The target is a rhodanese-related sulfurtransferase from Cyclobacteriaceae.

Target sequence (residues cited without a prefix): MKNIFNNFSKAILLAFVFTFTLQINNASAQEEVKALTPDKFEKATKKSKKAVILDIRTPEEVADGHIEGAEFADFLGDDFEKEISTLDKKKTYYVYCRSAKRTIPATAKMKEMGFKKVFMLEGGLNNWIESGKSVIKPE

Starting antibody Fv (heavy chain H: and light chain L:, each numbered sequentially): VH: EVQLVESGPSLVKPSQTLSLTCSVTGDSVTSVYSNWIRKFPGNKLEFMGYISSGGSTYYKPSLKSRISITRDTSKNQYFLQLNSVTAEDTATYYCARPHPFYNTPGGPWHYWGQGTSVTVSS VL: DIQMTQTTSSLSASLGDGITISCRASQDIDVFFNWYQQKPDGTVKLLIYYIKFLASGVPSRFSGSGSGTDYSLTISNLEQEDIATYFCQQAYSLPPTFGGGTKLEIK

Here is the predicted structure of the unmutated complex.
């Protein structure tokens, strides 16, 4: 039909809106944040001390398990923007939530605020766990 | 700053085609989703459809048989055609577009035109 | 289509008051919820997006909250410029849909 794959922002966004779990895929009109598979996310975050894993879930969700080494900023919390504003915007951020829905607006806000390199976890922590990756509990 | 301006007739006769133009300045007409929304008498807003960055269109199903959204990249404009209008199409028509950081097909829309009032009557 | 319901069609309040406008979605729409303001002259602007982000130029006396199906807009310390009609909107699925609007008047 149209060359949706050559203009991935259109195809991806259309498919996303019609299904709840659909393709929050990488790519849009140059401003979309790329989503990484669990394998790529894990590999990228283990190789660099400048990589920051950012868990944007609620404290209750974090208490049930999170990715080791994650920093936290609750997207649904009253102070999300303020907390994000204190972060070093030159670092590379690997952002996740439960199912990759909260990360859409959160990573867009981070890009708007001047963060240079921002990635999200494809399918969120659900996909991370389903892919056999480990979590730890705080304490 | 991104600005959107609607233009077109304020009066259209029943059974005719309503044709509206949205002129875009401060951004490329191809950079984000370009939308048409209308507001009926009595405060009801209705999303009508969009044309995407790559030129794909989506139309609200109830309008699909008589709506067309197109664009002209050289003039940096996009257009609404609504065929076979009736008095029920009397509304204020708006063009609306998102900020590039929030370029998603359903909104939010950060930029709106002022709206153009269209009456359909004989 | 997802139905958005604003049960209050109009409100009357005094300068300096706080008010809350409610909106309910017919299903869970996650974070894909926005508020728009239409001024009496017919102009529309984005007010709040993704539940709680203030659009550019929107004063901090505006705030948004909610989750799942229930959302609200709070305006504290009402000013004359707040006279407008307020519309909620879901951006979860196509077509995006709006609530019926809540008209705010200052008495």
């Amino acid at each position: 039909m149209k060359n949706i794959f050559n203009n991935f922002s259109k195809a991806i966004l259309l498919a996303f809106v019609f299904t709840f779990t659909l393709q929050i895929n990488n790519a849009s009109a140059q401003e979309e944040v790329k989503a990484l598979t669990p394998d790529k996310f894990e590999k990228a975050t283990k190789k660099s001390k400048k990589a920051v894993i950012l868990d944007i879930r609620t404290p209750e969700e974090v208490a049930d398990g999170h990715i080791e080494g994650a920093e936290f900023a609750d997207f649904l919390g009253d102070d999300f923007e303020k907390e994000i504003s204190t972060l070093d915007k030159k670092k590379t951020y690997y952002v996740y939530c439960r199912s990759a829905k909260r990360t859409i607006p959160a990573t867009a806000k981070m890009k708007e605020m001047g963060f240079k390199k921002v990635f999200m976890l494809e399918g969120g922590l659900n996909n991370w766990i389903e892919s056999g990756k480990s979590v730890i509990k705080p304490e | 700053e991104v600005q959107l301006v609607e233009s077109g007739p304020s009066l259209v006769k029943p059974s005719q085609t309503l044709s509206l133009t949205c002129s875009v300045t401060g951004d490329s007409v191809t950079s984000v989703y370009s939308n048409w929304i209308r507001k009926f008498p009595g405060n009801k807003l209705e999303f009508m459809g969009y044309i995407s960055s790559g030129g794909s269109t989506y139309y609200k199903p109830s309008l699909k048989s008589r709506i067309s959204i197109t664009r002209d990249t050289s003039k940096n404009q996009y257009f609404l055609q609504l065929n076979s209008v009736t008095a029920e199409d009397t509304a204020t028509y708006y063009c609306a577009r998102p900020h590039p950081f929030y370029n998603t097909p359903g909104g939010p829309w950060h930029y709106w035109g002022q709206g153009t009032s269209v009456t359909v009557s004989s | 289509d997802i139905q958005m319901t604003q049960t209050t069609s109009s409100l009357s309040a005094s300068l300096g008051d706080g008010i809350t406008i409610s909106c309910r979605a017919s299903q869970d729409i996650d974070v894909f919820f926005n508020w728009y303001q239409q001024k009496p002259d017919g102009t529309v602007k984005l007010l709040i997006y993704y539940i709680k982000f203030l659009a550019s130029g929107v004063p901090s006396r505006f705030s948004g909250s909610g989750s799942g199906t229930d959302y609200s807009l709070t305006i504290s310390n009402l000013e004359q410029e707040d006279i407008a009609t307020y519309f909620c909107q879901q951006a979860y699925s196509l077509p995006p849909t709006f609530g019926g609007g809540t008209k705010l008047e200052i008495k």

All structures and binding outcomes here were computed, and none was measured in an assay.

The first mutant, H:F101K+H:Y102N, was strongly disfavored by the calculation. In the starting CDR-H3, H:Phe101 had rested on the target's Lys111 and Glu112, while H:Tyr102 covered Ala108, Lys109 and Glu112 and hydrogen-bonded to that glutamate. With both rings gone, no reliable pose emerged, suggesting that this helix needs broad side chains against it.

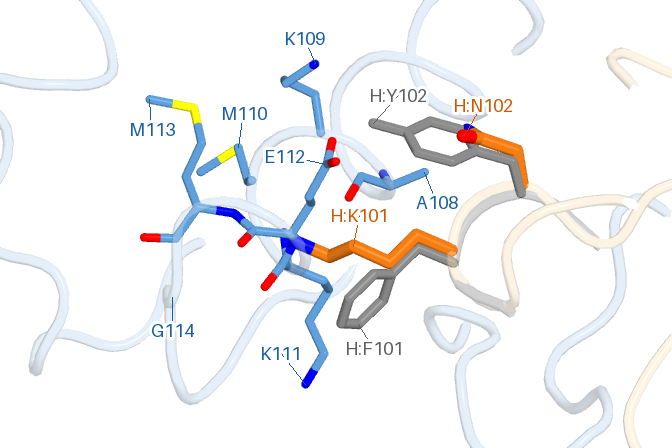
H:F101K+H:Y102N overlaid on the earlier pose near Lys109, Lys111 and Glu112, with old side chains gray, new ones orange and target residues blue. Dashes in these pictures mark polar contacts in a single prediction; the text counts only contacts that most of the models share.

L:D30Q+L:K52S came out far behind the starting design in the prediction. L:Gln30 still met Lys101 but lacked the aspartate's complementary charge. In CDR-L2, L:Lys52 had hydrogen-bonded to the backbone of Phe75 and Gly77, whereas serine made no lasting contact. The binder also shifted, losing Ile104 and Glu81. Either replacement could have been responsible.

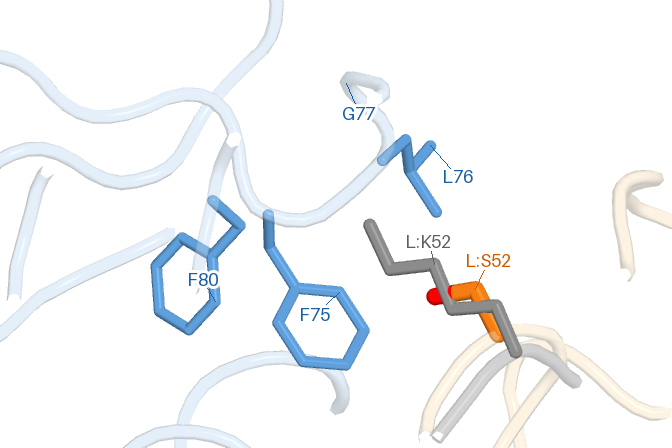
L:K52S beside Phe75, Leu76 and Gly77.

For H:S31L+H:F101I, predicted affinity was much lower. Position H:31 in CDR-H1 made no stable contact before or after, while H:Ile101, in an altered pose, lost the phenylalanine's hold on Lys111 and Glu112. A branched side chain may be a poor substitute for a flat ring there.

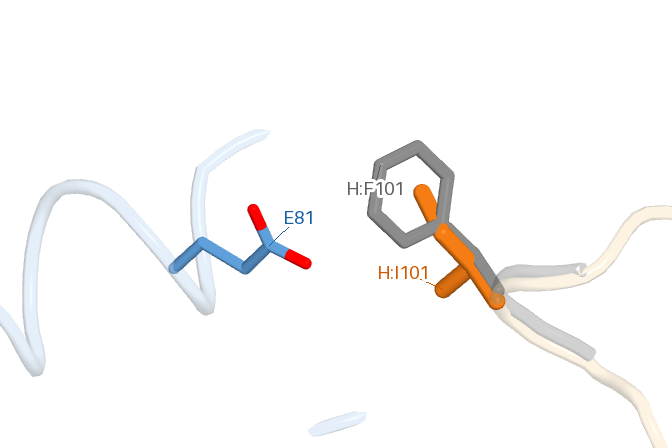
H:F101I near Glu81, with the old binder overlaid on the new pose.

H:S31N+L:K52V was favored by the calculation and became the incumbent. H:Asn31 only grazed Ser28, and L:Val52 traded the lysine's backbone hydrogen bonds for packing against Phe75. As the pose adjusted, L:Phe53 gained Pro105 and L:Phe32 lost Ile104. Nonpolar contact with Phe75, which serine had not supplied, plausibly helped, though neither replacement was tested alone.

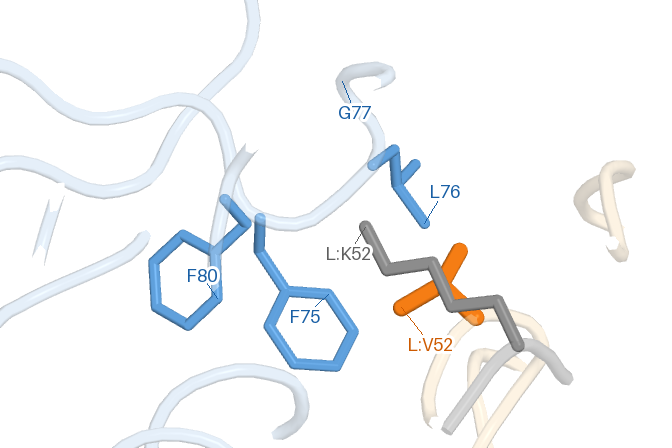
L:K52V beside Phe75, Leu76 and Gly77.

The predicted effect of H:Y102D was strongly negative. The incumbent's tyrosine had lain across Ala108, Lys109 and Glu112, hydrogen-bonding to the latter two, but aspartate yielded no dependable pose. It probably offered too little surface and brought a negative charge too close to Glu112.

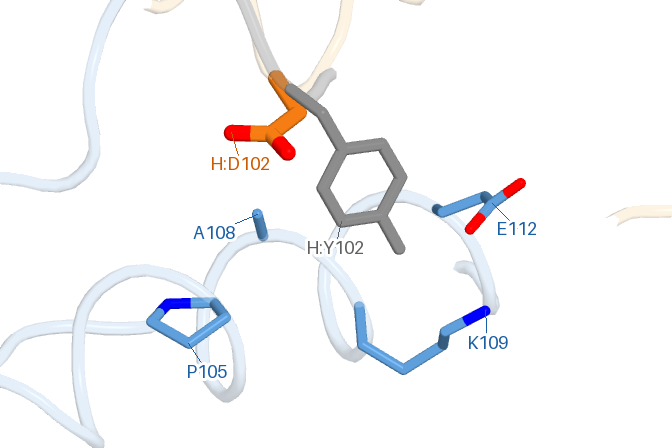
H:Y102D overlaid on the earlier pose near Ala108, Lys109 and Glu112.

H:Y102F+L:V52K came out behind in the prediction. Phenylalanine preserved the packing on Ala108, Lys109 and Glu112 but, lacking a hydroxyl, lost both hydrogen bonds. The restored L:Lys52 exchanged packing on Phe75 for its former backbone bonds, and the pose moved. Keeping a ring at H:102 may explain why the setback was milder than with aspartate, but the hydroxyl's value could not be separated from the valine's.

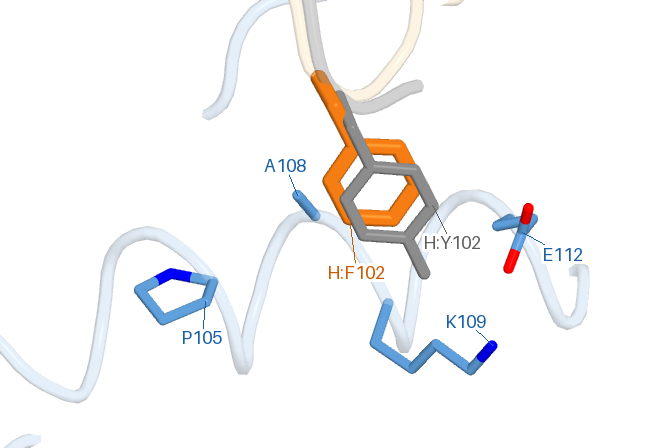
H:Y102F against Ala108, Lys109 and Glu112.

With H:T104S+H:G106N, predicted affinity was higher, and both replacements were carried forward. Neither CDR-H3 position held a stable contact before or after, so the contacts did not explain the gain. An effect on the loop presenting H:Phe101 and H:Tyr102 was one possibility.

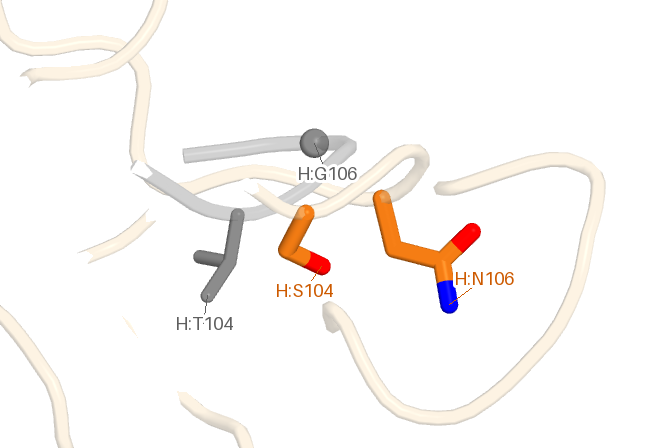
H:T104S+H:G106N, with no target residue close enough to draw.

L:F33L left the prediction essentially unchanged, and the incumbent stayed. Neither side chain at this CDR-L1 position engaged the target, and the smaller hydrophobic residue was apparently tolerated.

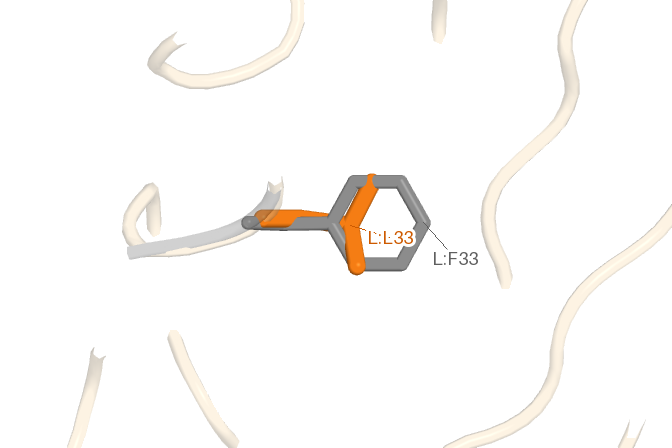
L:F33L, with no target residue close enough to draw.

The calculation disfavored H:D27F. In CDR-H1, the aspartate's hydrogen bond to Ser28 gave way to a ring lying against Thr21, and the binder repositioned. The new nonpolar contact seemingly did not repay the lost bond or the movement.

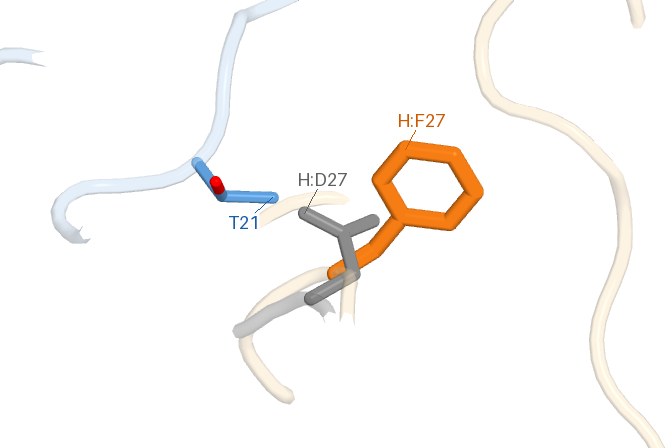
H:D27F near Thr21, with the old binder overlaid on the new pose.

H:G26A+L:F53Q fell far behind the incumbent in the prediction. Position H:26 stayed out of contact. In CDR-L2, L:Phe53 had spanned Phe75, Phe80, Pro105 and Lys109, whereas glutamine retained only Phe75, and H:Tyr102 also lost its hydrogen bond to Lys109. A polar amide likely filled this largely hydrophobic patch poorly, although removing the glycine could have contributed.

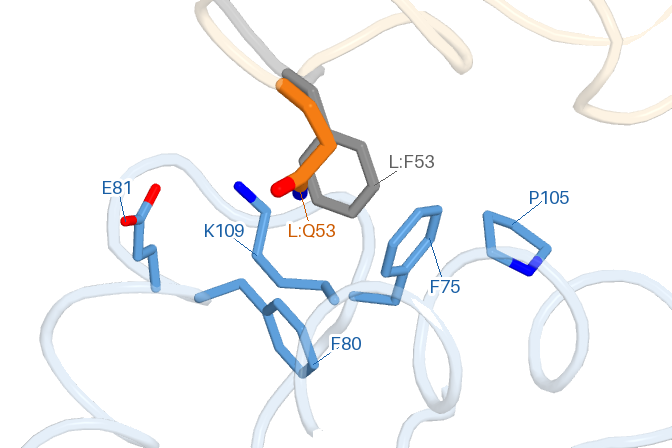
L:F53Q among Phe75, Phe80, Pro105 and Lys109.

Predicted affinity was far lower for H:F101Y+L:F32I. H:Phe101 had touched Gln30, Lys111 and Glu112, but tyrosine kept only Glu112. In CDR-L1, isoleucine lost the contact that L:Phe32 had made with Lys101, and L:Val31 came off Pro105 as the pose changed. Both halves of the interface suffered, so the added hydroxyl could not be singled out.

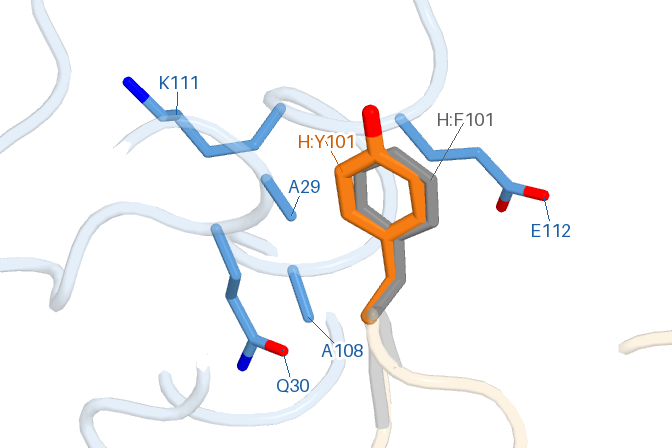
H:F101Y near Gln30, Lys111 and Glu112, with the old binder overlaid on the new pose.

L:A91Q had a positive predicted effect and became the incumbent. Neither alanine nor glutamine at this CDR-L3 position made persistent contact with the target. The pose shifted, hinting at an indirect effect, but the contacts gave no explanation.

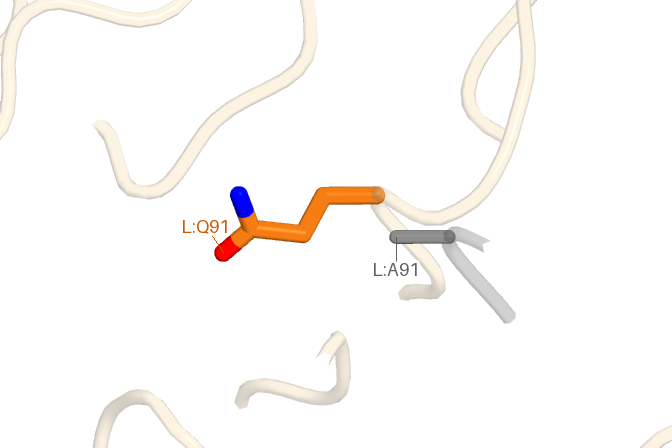
L:A91Q, with no target residue close enough to draw.

L:F32Y+L:Y50E was heavily disfavored by the calculation. L:Phe32 had leaned on Lys101 and L:Tyr50, in CDR-L2, on Pro105, but the mutant had no trustworthy pose. Aromatic rings pack well against proline, so a charged glutamate was probably a poor match, though the hydroxyl added at L:32 may also have mattered.

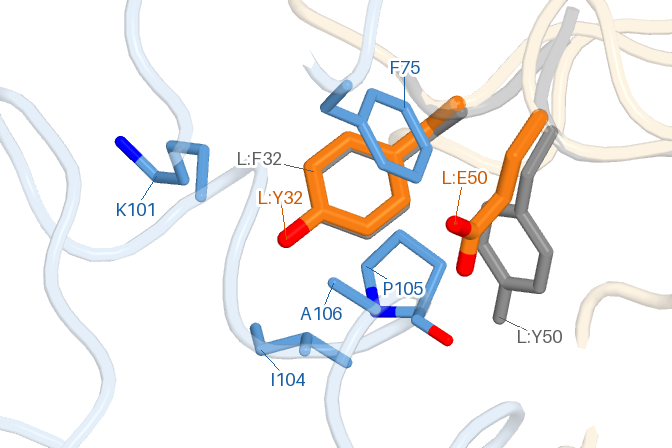
L:F32Y+L:Y50E overlaid on the earlier pose near Lys101 and Pro105.

For L:F32I+L:Y50V, the predicted effect was also strongly negative. The rings on Lys101 and Pro105 became smaller branched side chains, and again no reliable pose was found. Hydrophobicity alone appeared insufficient for this pair of positions.

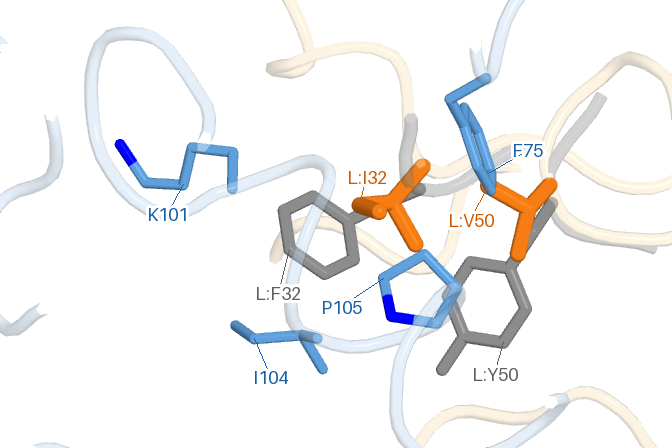
L:F32I+L:Y50V overlaid on the earlier pose near Lys101 and Pro105.

The best design carried H:S31N+H:T104S+H:G106N+L:K52V+L:A91Q. It came out far ahead of the start in the prediction, with a confidently modelled interface.

Final sequence: VH: EVQLVESGPSLVKPSQTLSLTCSVTGDSVTNVYSNWIRKFPGNKLEFMGYISSGGSTYYKPSLKSRISITRDTSKNQYFLQLNSVTAEDTATYYCARPHPFYNSPNGPWHYWGQGTSVTVSS VL: DIQMTQTTSSLSASLGDGITISCRASQDIDVFFNWYQQKPDGTVKLLIYYIVFLASGVPSRFSGSGSGTDYSLTISNLEQEDIATYFCQQQYSLPPTFGGGTKLEIK

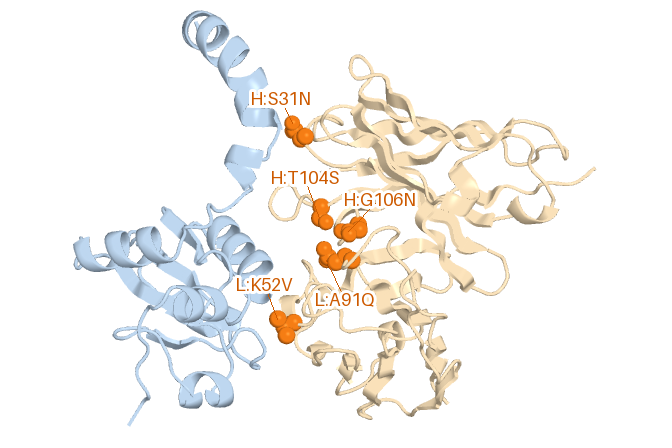
The final complex, with the target pale blue, the binder pale orange and side chains that differ from the start as orange spheres.

Overall, the predictions favored aromatic side chains along the target's helical stretch from Lys101 to Glu112. The clearest case was H:Tyr102, with its ring on Ala108, Lys109 and Glu112 and hydrogen bonds to the last two. Beside it, H:Phe101 covered Lys111 and Glu112, while L:Phe32 met Lys101, L:Tyr50 met Pro105, and L:Phe53 bridged Phe75, Phe80, Pro105 and Lys109. Evidence for these four came only from paired replacements.

Around the rings, the favored design placed small nonpolar residues, L:Val52 on Phe75 and Leu76 and L:Val31 on Phe75, Arg102 and Pro105. It also kept acidic L:Asp30 at Lys101 and a hydrogen bond from framework L:Tyr49 to Lys109. The predictions argued against aspartate at H:102, phenylalanine at H:27, and exchanging the interface rings for polar, charged or branched side chains. They favored keeping those rings and refining nearby positions, including ones such as H:104, H:106 and L:91 that held no stable contact with the target.